Client: The target is a DUF2623 family protein from Vibrio.

Target sequence: MDDAQFELGKKDGYSAGTLVSGLAMSEKPQSYAVGYIAGYASYVASMEHGIKRAAYESGKLAFRYRVPRDIIKAIVLDDILKTTDNATYEWFENGVEAELEDFDKD

Starting binder: HSSGRVARRLARHYSDPRARREIIAVLRELGLEEAVEELEKIDPRDTDAVEDVLLNIFFASSNKEEARIIARLAALLRRIEAR

Structure prediction before any mutation:
């Protein structure tokens, strides 16, 4: 893990107005993409009713940016959200499924 | 049927006037008036916007309420798709 790239991604993801495309992210180091998902998920989680939405969005972005799910589950679900709620874990998987379906239609 | 899949598939049917009336009716029966108000503002062909409103119902609900709501919406989805 490149800590500098992770922190840069986290700053950018937390402040994202429009999410970076999968293509644009493919030109970045994986540590940047992981940080970006973590930052965005932290922002979403801070909003009202944000825990399940953050899980959902992080699942979508894990697929979009081709980041291993286990990495994002550990960083977002376990560390940021600190969840033991199976429903929240299922929302992560729902997000992966939704992005996969959108990709297949393209 | 997962809650996410039900929301996405109902959103795809929302542009159909019959399905739209049925979706709104079920949401009103469930007491989800804020969601109905949001849906009535949205272009019914904006599938992503419709889906987001439906997802927010689940994100805002307790696990028990989510289960109750999804049971009603999944039943509706099955009726729509059986036609």
């Amino acid at each position: 893990m490149d800590d500098a790239q992770f922190e840069l991604g986290k700053k950018d993801g937390y402040s994202a107005g429009t999410l970076v495309s999968g293509l644009a992210m493919s030109e970045k180091p994986q540590s940047y993409a992981v940080g970006y998902i973590a930052g965005y998920a932290s922002y979403v989680a801070s909003m009202e009713h944000g825990i399940k939405r953050a899980a959902y969005e992080s699942g979508k972005l894990a697929f979009r940016y081709r980041v291993p799910r286990d990495i994002i589950k550990a960083i977002v679900l376990d560390d940021i959200l600190k969840t033991t709620d199976n429903a929240t874990y299922e929302w992560f998987e729902n997000g992966v499924e939704a992005e996969l379906e959108d990709f297949d239609k393209d | 049927h997962s809650s996410g899949r039900v929301a996405r598939r109902l959103a795809r049917h929302y542009s159909d006037p019959r399905a739209r009336r049925e979706i709104i009716a079920v949401l009103r029966e469930l007491g989800l008036e804020e969601a109905v108000e949001e849906l009535e503002k949205i272009d019914p062909r904006d599938t992503d916007a419709v889906e987001d409103v439906l997802l927010n119902i689940f994100f805002a609900s307790s696990n028990k309420e989510e289960a109750r709501i999804i049971a009603r919406l999944a039943a509706l989805l099955r009726r729509i798709e059986a036609r």

Consultant: All structures and binding effects here are predictions, not experimental measurements.

Client: What does S3L/A60I do to the starting binder?

Consultant: The predicted effect is strongly negative, so neither substitution stays. Binder position 3, in helix 1, still rests against target W91, and position 60, in helix 4, against target H49. The larger side chains find no new partners, and binder R12 loses its salt bridge to target E101, though R5 and R8 gain bridges. These sites may have little spare room.

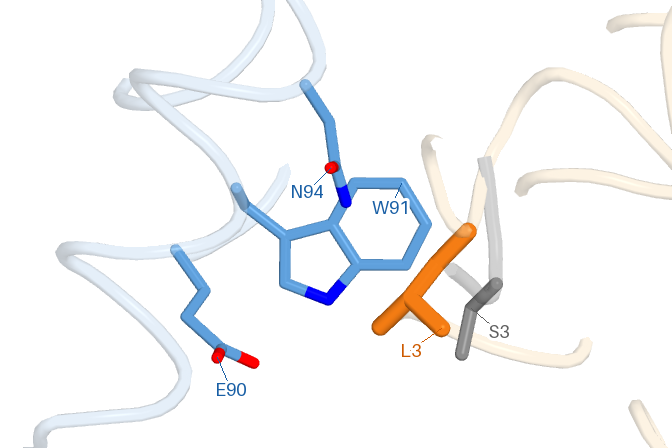
S3L beside target E90, W91 and N94, with the old side chain gray, the new one orange and target residues blue. Throughout, dashed lines are the polar contacts of just the one model drawn; only those that persist from model to model count as bonds in the text.

Client: And R8L/N63E?

Consultant: This candidate is far inferior by the score. In binder helix 1, leucine touches target E101 but cannot form arginine's salt bridge. In helix 5, N63's hydrogen bonds to target K52 and D85 give way to a glutamate near the similarly negative target E90. Binder E66 also loses its bridge to target K52. Either substitution could be responsible.

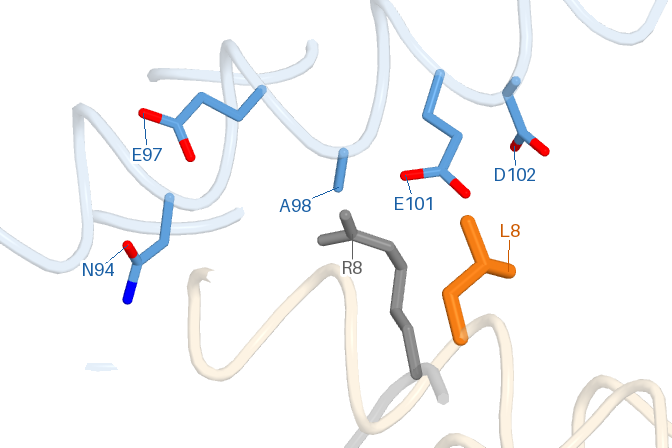
R8L with target N94, E97, A98, E101 and D102.

Client: How does R12K/N56W compare?

Consultant: The predicted effect is about neutral, and the starting design stays. Lysine in helix 1 loses the salt bridge to target E101 while remaining near positive target K105. Binder R5 picks up a bridge to E101, perhaps compensating. In helix 4, the tryptophan merely grazes target H49, much as the asparagine grazes target R53.

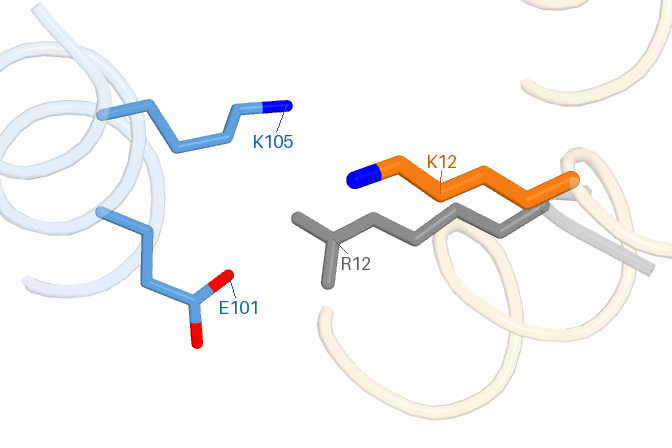
R12K with target E101 and K105.

Client: What about R9L/V50I?

Consultant: It is superior by the score and becomes the best design so far. Neither position, in binder helices 1 and 4, holds a lasting contact with the target before or after. Binder R5 switches its salt bridge from target E97 to E101, but the contacts don't explain the gain. Better packing within the binder is one possibility.

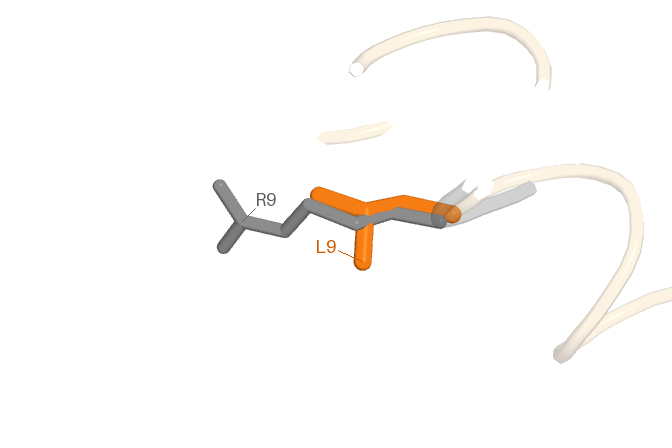
R9L, with no target residue near enough to draw.

Client: With those carried forward, what does R8L/A60S do?

Consultant: The predicted effect is negative. Binder R8 bridges to target E97 and E101 and lies against A98, whereas leucine only brushes E101. Serine still meets target H49, but neighboring binder S61 loses its backbone hydrogen bond to target K52. Removing a positive charge from that acidic patch is a plausible cost, though the serine may contribute.

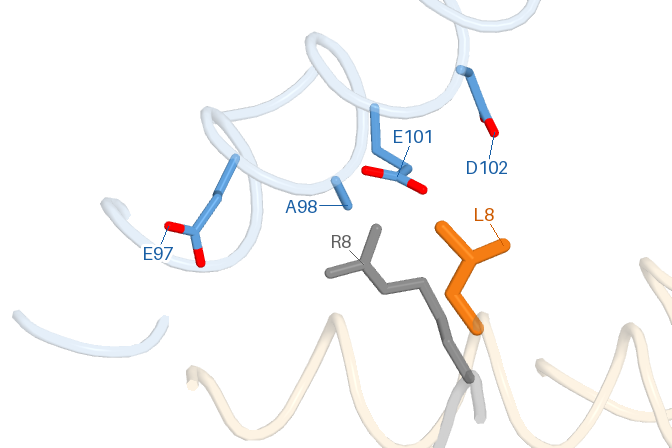
R8L with target E97, A98, E101 and D102.

Client: What happens with L55F/S61V?

Consultant: By the score, it is much inferior. Phenylalanine in helix 4 keeps leucine's partners, target Y56 and W91, but binder F59 loses contact with Y56, suggesting that the larger ring displaces it. Valine, in the loop after that helix, lacks serine's backbone hydrogen bond to target K52. Their separate effects are unknown.

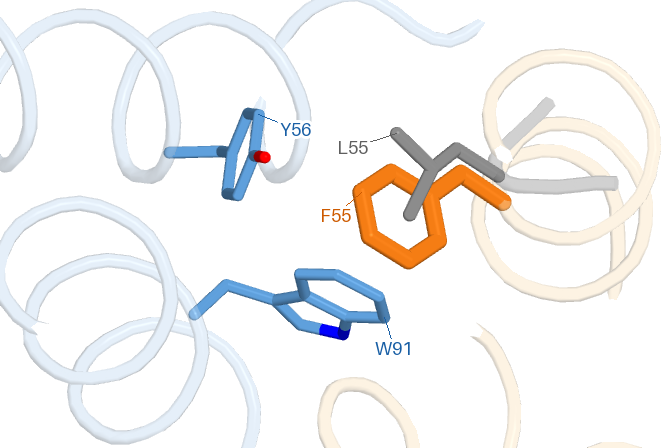
L55F with target Y56 and W91.

Client: And R5Q/N63D?

Consultant: This pair has a negative predicted effect. Binder position 5, in helix 1, trades a salt bridge with target E101 for a hydrogen bond and close contact with E97. Aspartate at 63 gains a bridge to target K52 but puts negative charge beside target D85. Neutral asparagine hydrogen-bonds to both, which may suit these oppositely charged neighbors better.

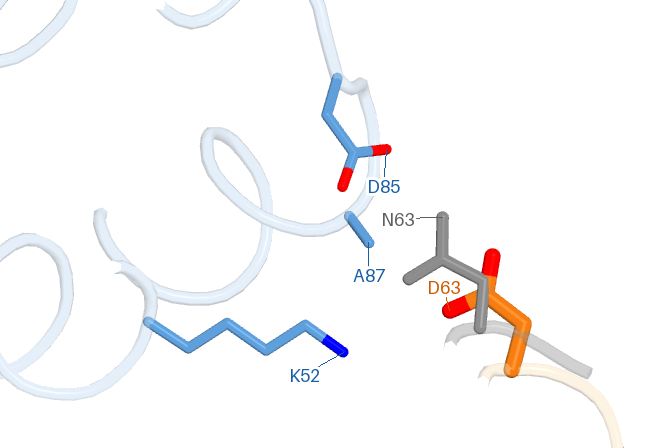
N63D with target K52, D85 and A87.

Client: How does G4N/F58I fare?

Consultant: The predicted effect is heavily negative. Glycine in helix 1 only skims target W91 and N94, while asparagine presses against both and target Y56. Isoleucine in helix 4 still meets W91, without phenylalanine's flat ring, and binder R12 loses its bridge to target E101. Crowding at position 4 or a poorer fit at 58 could outweigh the added contact.

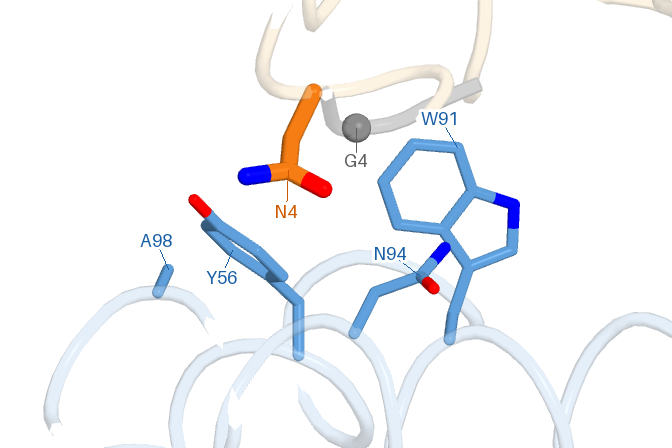
G4N with target Y56, W91, N94 and A98.

Client: What about S2T/E66K?

Consultant: It is far inferior by the score, and the binder can no longer be placed reliably, so its new contacts are unknown. In the best design so far, S2 in the opening loop just brushes target N94 and E97. Binder E66, in helix 5, bridges to target K52 and both hydrogen-bonds to and rests against W91. Reversing that charge is the likelier culprit.

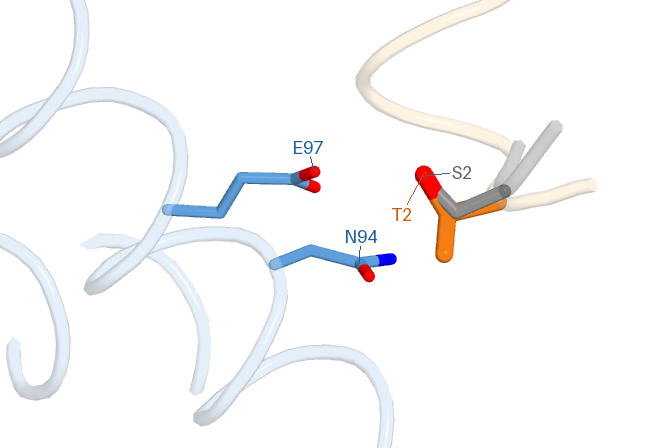
S2T, overlaid on the earlier design's pose, with target N94 and E97.

Client: And E66R alone?

Consultant: The predicted effect is again strongly negative, with no dependable binding arrangement. This time the loss belongs to binder position 66 alone. Arginine would put a positive charge beside target K52 and could not accept a hydrogen bond from the ring of target W91, which probably explains why glutamate fits better.

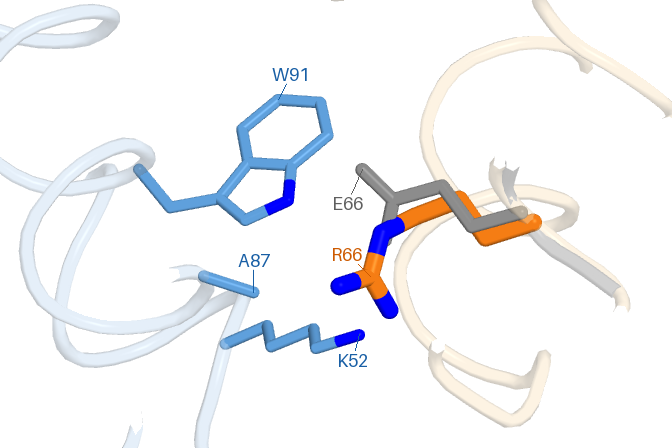
E66R, overlaid on the earlier design's pose, with target K52, A87 and W91.

Client: What does E40R/N63D give?

Consultant: It gives a design that is inferior by the score. Binder position 40, in helix 3, has no regular target partner with either residue. Aspartate at 63 again bridges to target K52 while sitting near negative D85. Both candidates with N63D lose ground, which points toward that repulsion, although neither isolates it.

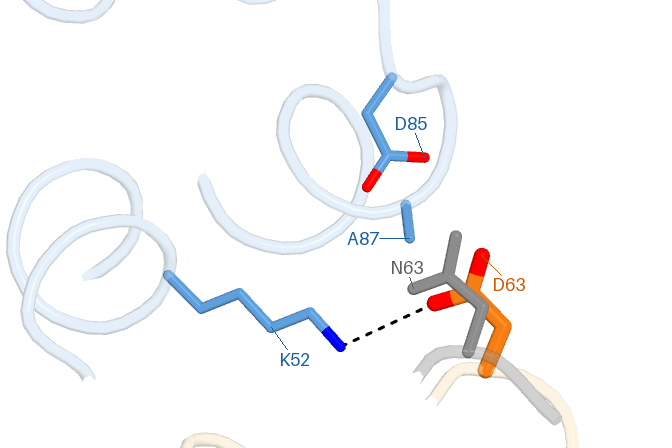
N63D with target K52, D85 and A87.

Client: How about L55I/S61E?

Consultant: Its predicted effect is sharply negative. Isoleucine still lies against target Y56 and W91, though it branches closer to the backbone than leucine. Glutamate at 61 forms no salt bridge with target K52, and the backbone hydrogen bond disappears, as with valine. The binder's loop may need a small residue, but position 55 changes in both cases too.

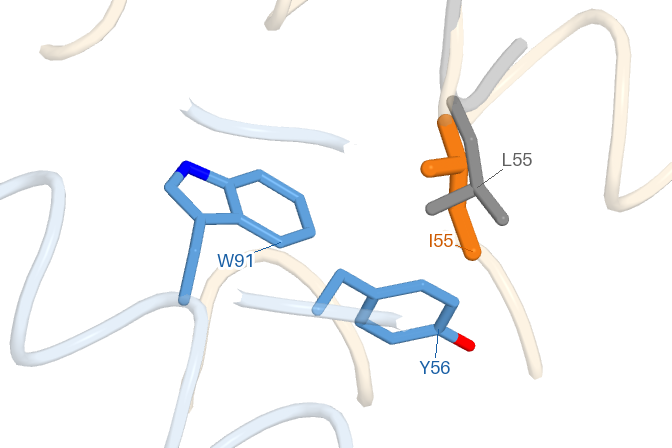
L55I with target Y56 and W91.

Client: What does E51Y do?

Consultant: By the score, it is greatly inferior. Glutamate in binder helix 4 has only glancing contact with target Y56, whereas tyrosine hydrogen-bonds to it, and binder R5 gains a bridge to target E97. These contacts don't account for the loss, and they show that an added hydrogen bond need not improve a design.

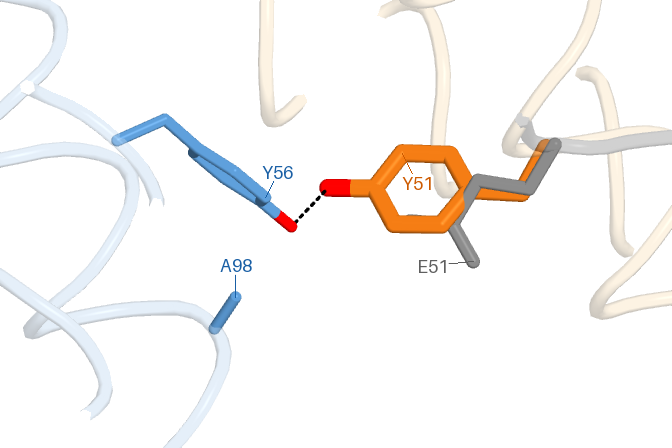
E51Y with target Y56 and A98.

Client: And D52E?

Consultant: The predicted effect is positive, making this the best design so far. Both acids at this position in binder helix 4 form a salt bridge with target R53. Glutamate's extra methylene may let it reach the arginine more comfortably, and glutamate generally favors helices more than aspartate does.

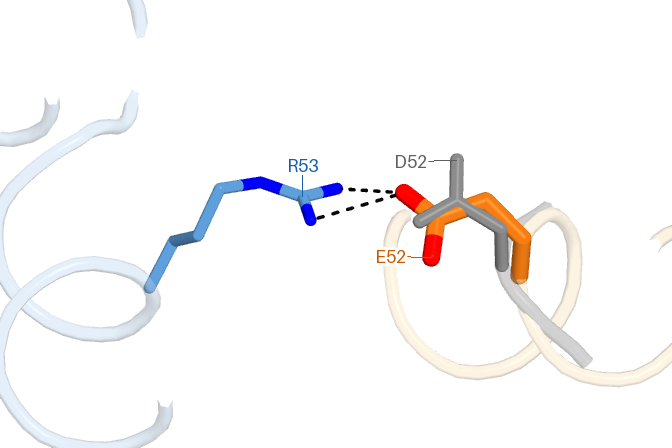
D52E with target R53.

Client: With E52 kept, how does E51Q/F58Q compare?

Consultant: It is inferior by the score. Binder position 51 still only grazes target Y56. Glutamine at 58 remains against target W91, but replaces a hydrophobic ring with a polar amide, probably a poorer match for tryptophan. Binder S3 gains a hydrogen bond to target N94, while R8 loses one to target A98's backbone and R12 loses its bridge to target E101.

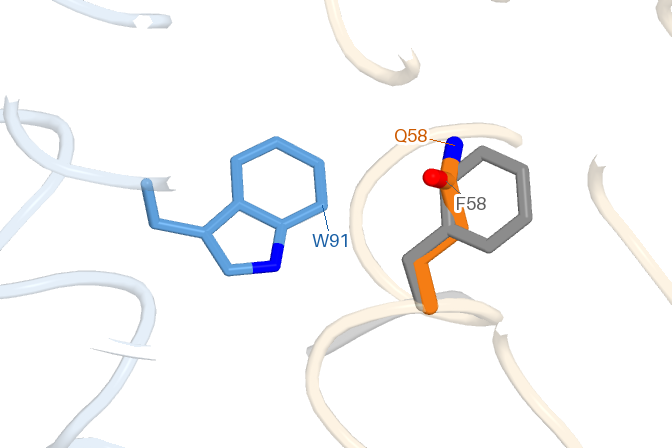
F58Q with target W91.

Client: What about R5N/R8L?

Consultant: Together they have a negative predicted effect. Binder R5's bridge to target E101 goes, as do R8's bridges to E101 and D102 and its hydrogen bond to A98's backbone. Both replacements lean on A98, and leucine also on E101. Binder R12 gains a bridge to target D102, apparently too little compensation. Every candidate with R8L fares worse, though always with a second substitution.

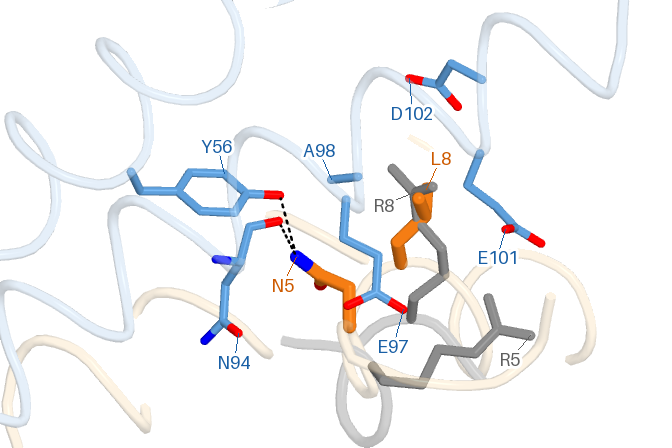
R5N/R8L with target Y56, N94, E97, A98, E101 and D102.

Client: And S2D/E66K?

Consultant: This candidate is far inferior by the score, and its position on the target is uncertain. Binder S2 now hydrogen-bonds to target E97, which aspartate might repel. Lysine at 66 removes the acid that pairs with target K52. Given the result for E66R, that reversal could be enough by itself.

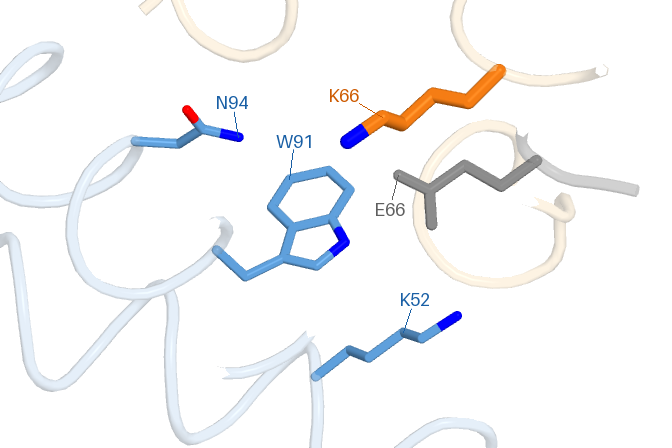
E66K with target K52, W91 and N94.

Client: What happens with L55Y/F59M?

Consultant: The predicted effect is severely negative, and no trustworthy placement emerges. Binder L55 normally nestles against target Y56 and W91, while F59, also in helix 4, spans those rings plus target K52 and R53. A bulkier, more polar tyrosine and a flexible methionine may disrupt this hydrophobic center, though the blame cannot be divided.

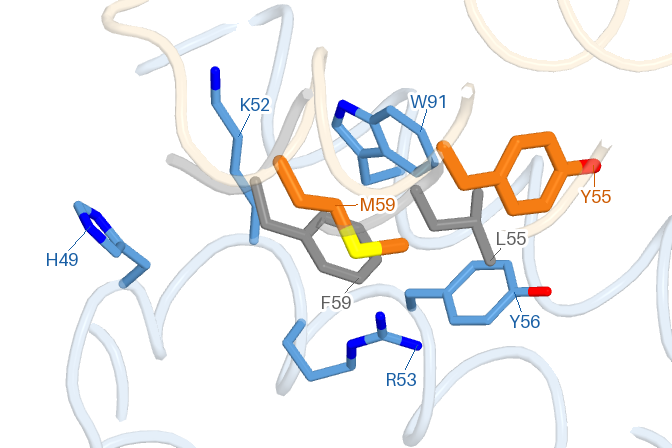
L55Y/F59M with target H49, K52, R53, Y56 and W91.

Client: How does R5Q/V6I fare?

Consultant: It is superior by the score, and both substitutions stay. Glutamine keeps target E101 as a partner, through a hydrogen bond instead of a salt bridge. Position 6, also in helix 1, makes no sustained target contact with either residue, and binder S3 gains a hydrogen bond to target N94. R5Q also appears in the inferior candidate with N63D, so it cannot take the credit alone.

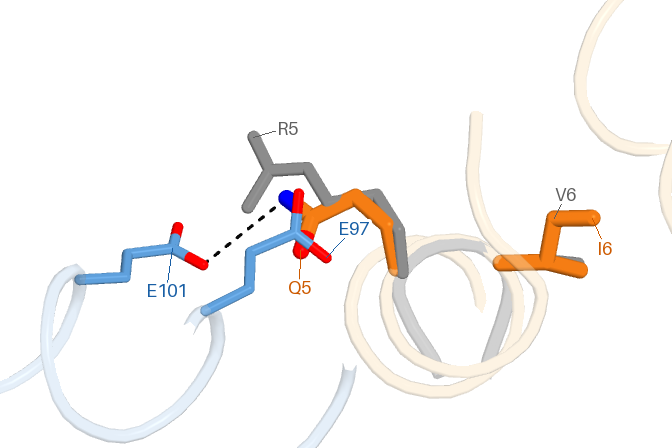
R5Q/V6I with target E97 and E101.

Client: Which design is best overall?

Consultant: The one carrying R5Q/V6I/R9L/V50I/D52E. It is far superior to the start by the score, and its interface is predicted with confidence.

Final binder: HSSGQIARLLARHYSDPRARREIIAVLRELGLEEAVEELEKIDPRDTDAIEEVLLNIFFASSNKEEARIIARLAALLRRIEAR

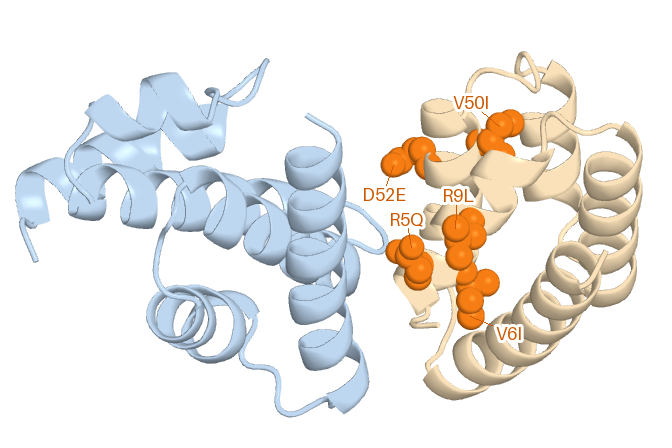
The whole final complex, with the target pale blue, the binder pale orange and side chains that differ from the start as orange spheres.

Client: What does this target want from a binder?

Consultant: The predictions favor a hydrophobic center over target Y56 and W91, supplied by binder L55, F58 and F59, with small residues nearby at 3, 4, 60 and 61. Around it, they favor glutamate at binder 66 for target K52 and W91, glutamate at binder 52 for target R53, and neutral N63 between target K52 and D85. Target E101 and D102 suit arginine at binder 8, with R12 also reaching E101, while binder position 5 can be neutral and polar. Hydrophobic substitutions away from the interface, at 6, 9 and 50, accompany predicted gains.

The predictions argue against positive charge at binder 66 and tyrosine at 51, each shown by a single substitution. Less certainly, because the evidence comes from pairs, they disfavor an acid at 63, leucine at 8, enlarging the small residues and reshaping the hydrophobic center.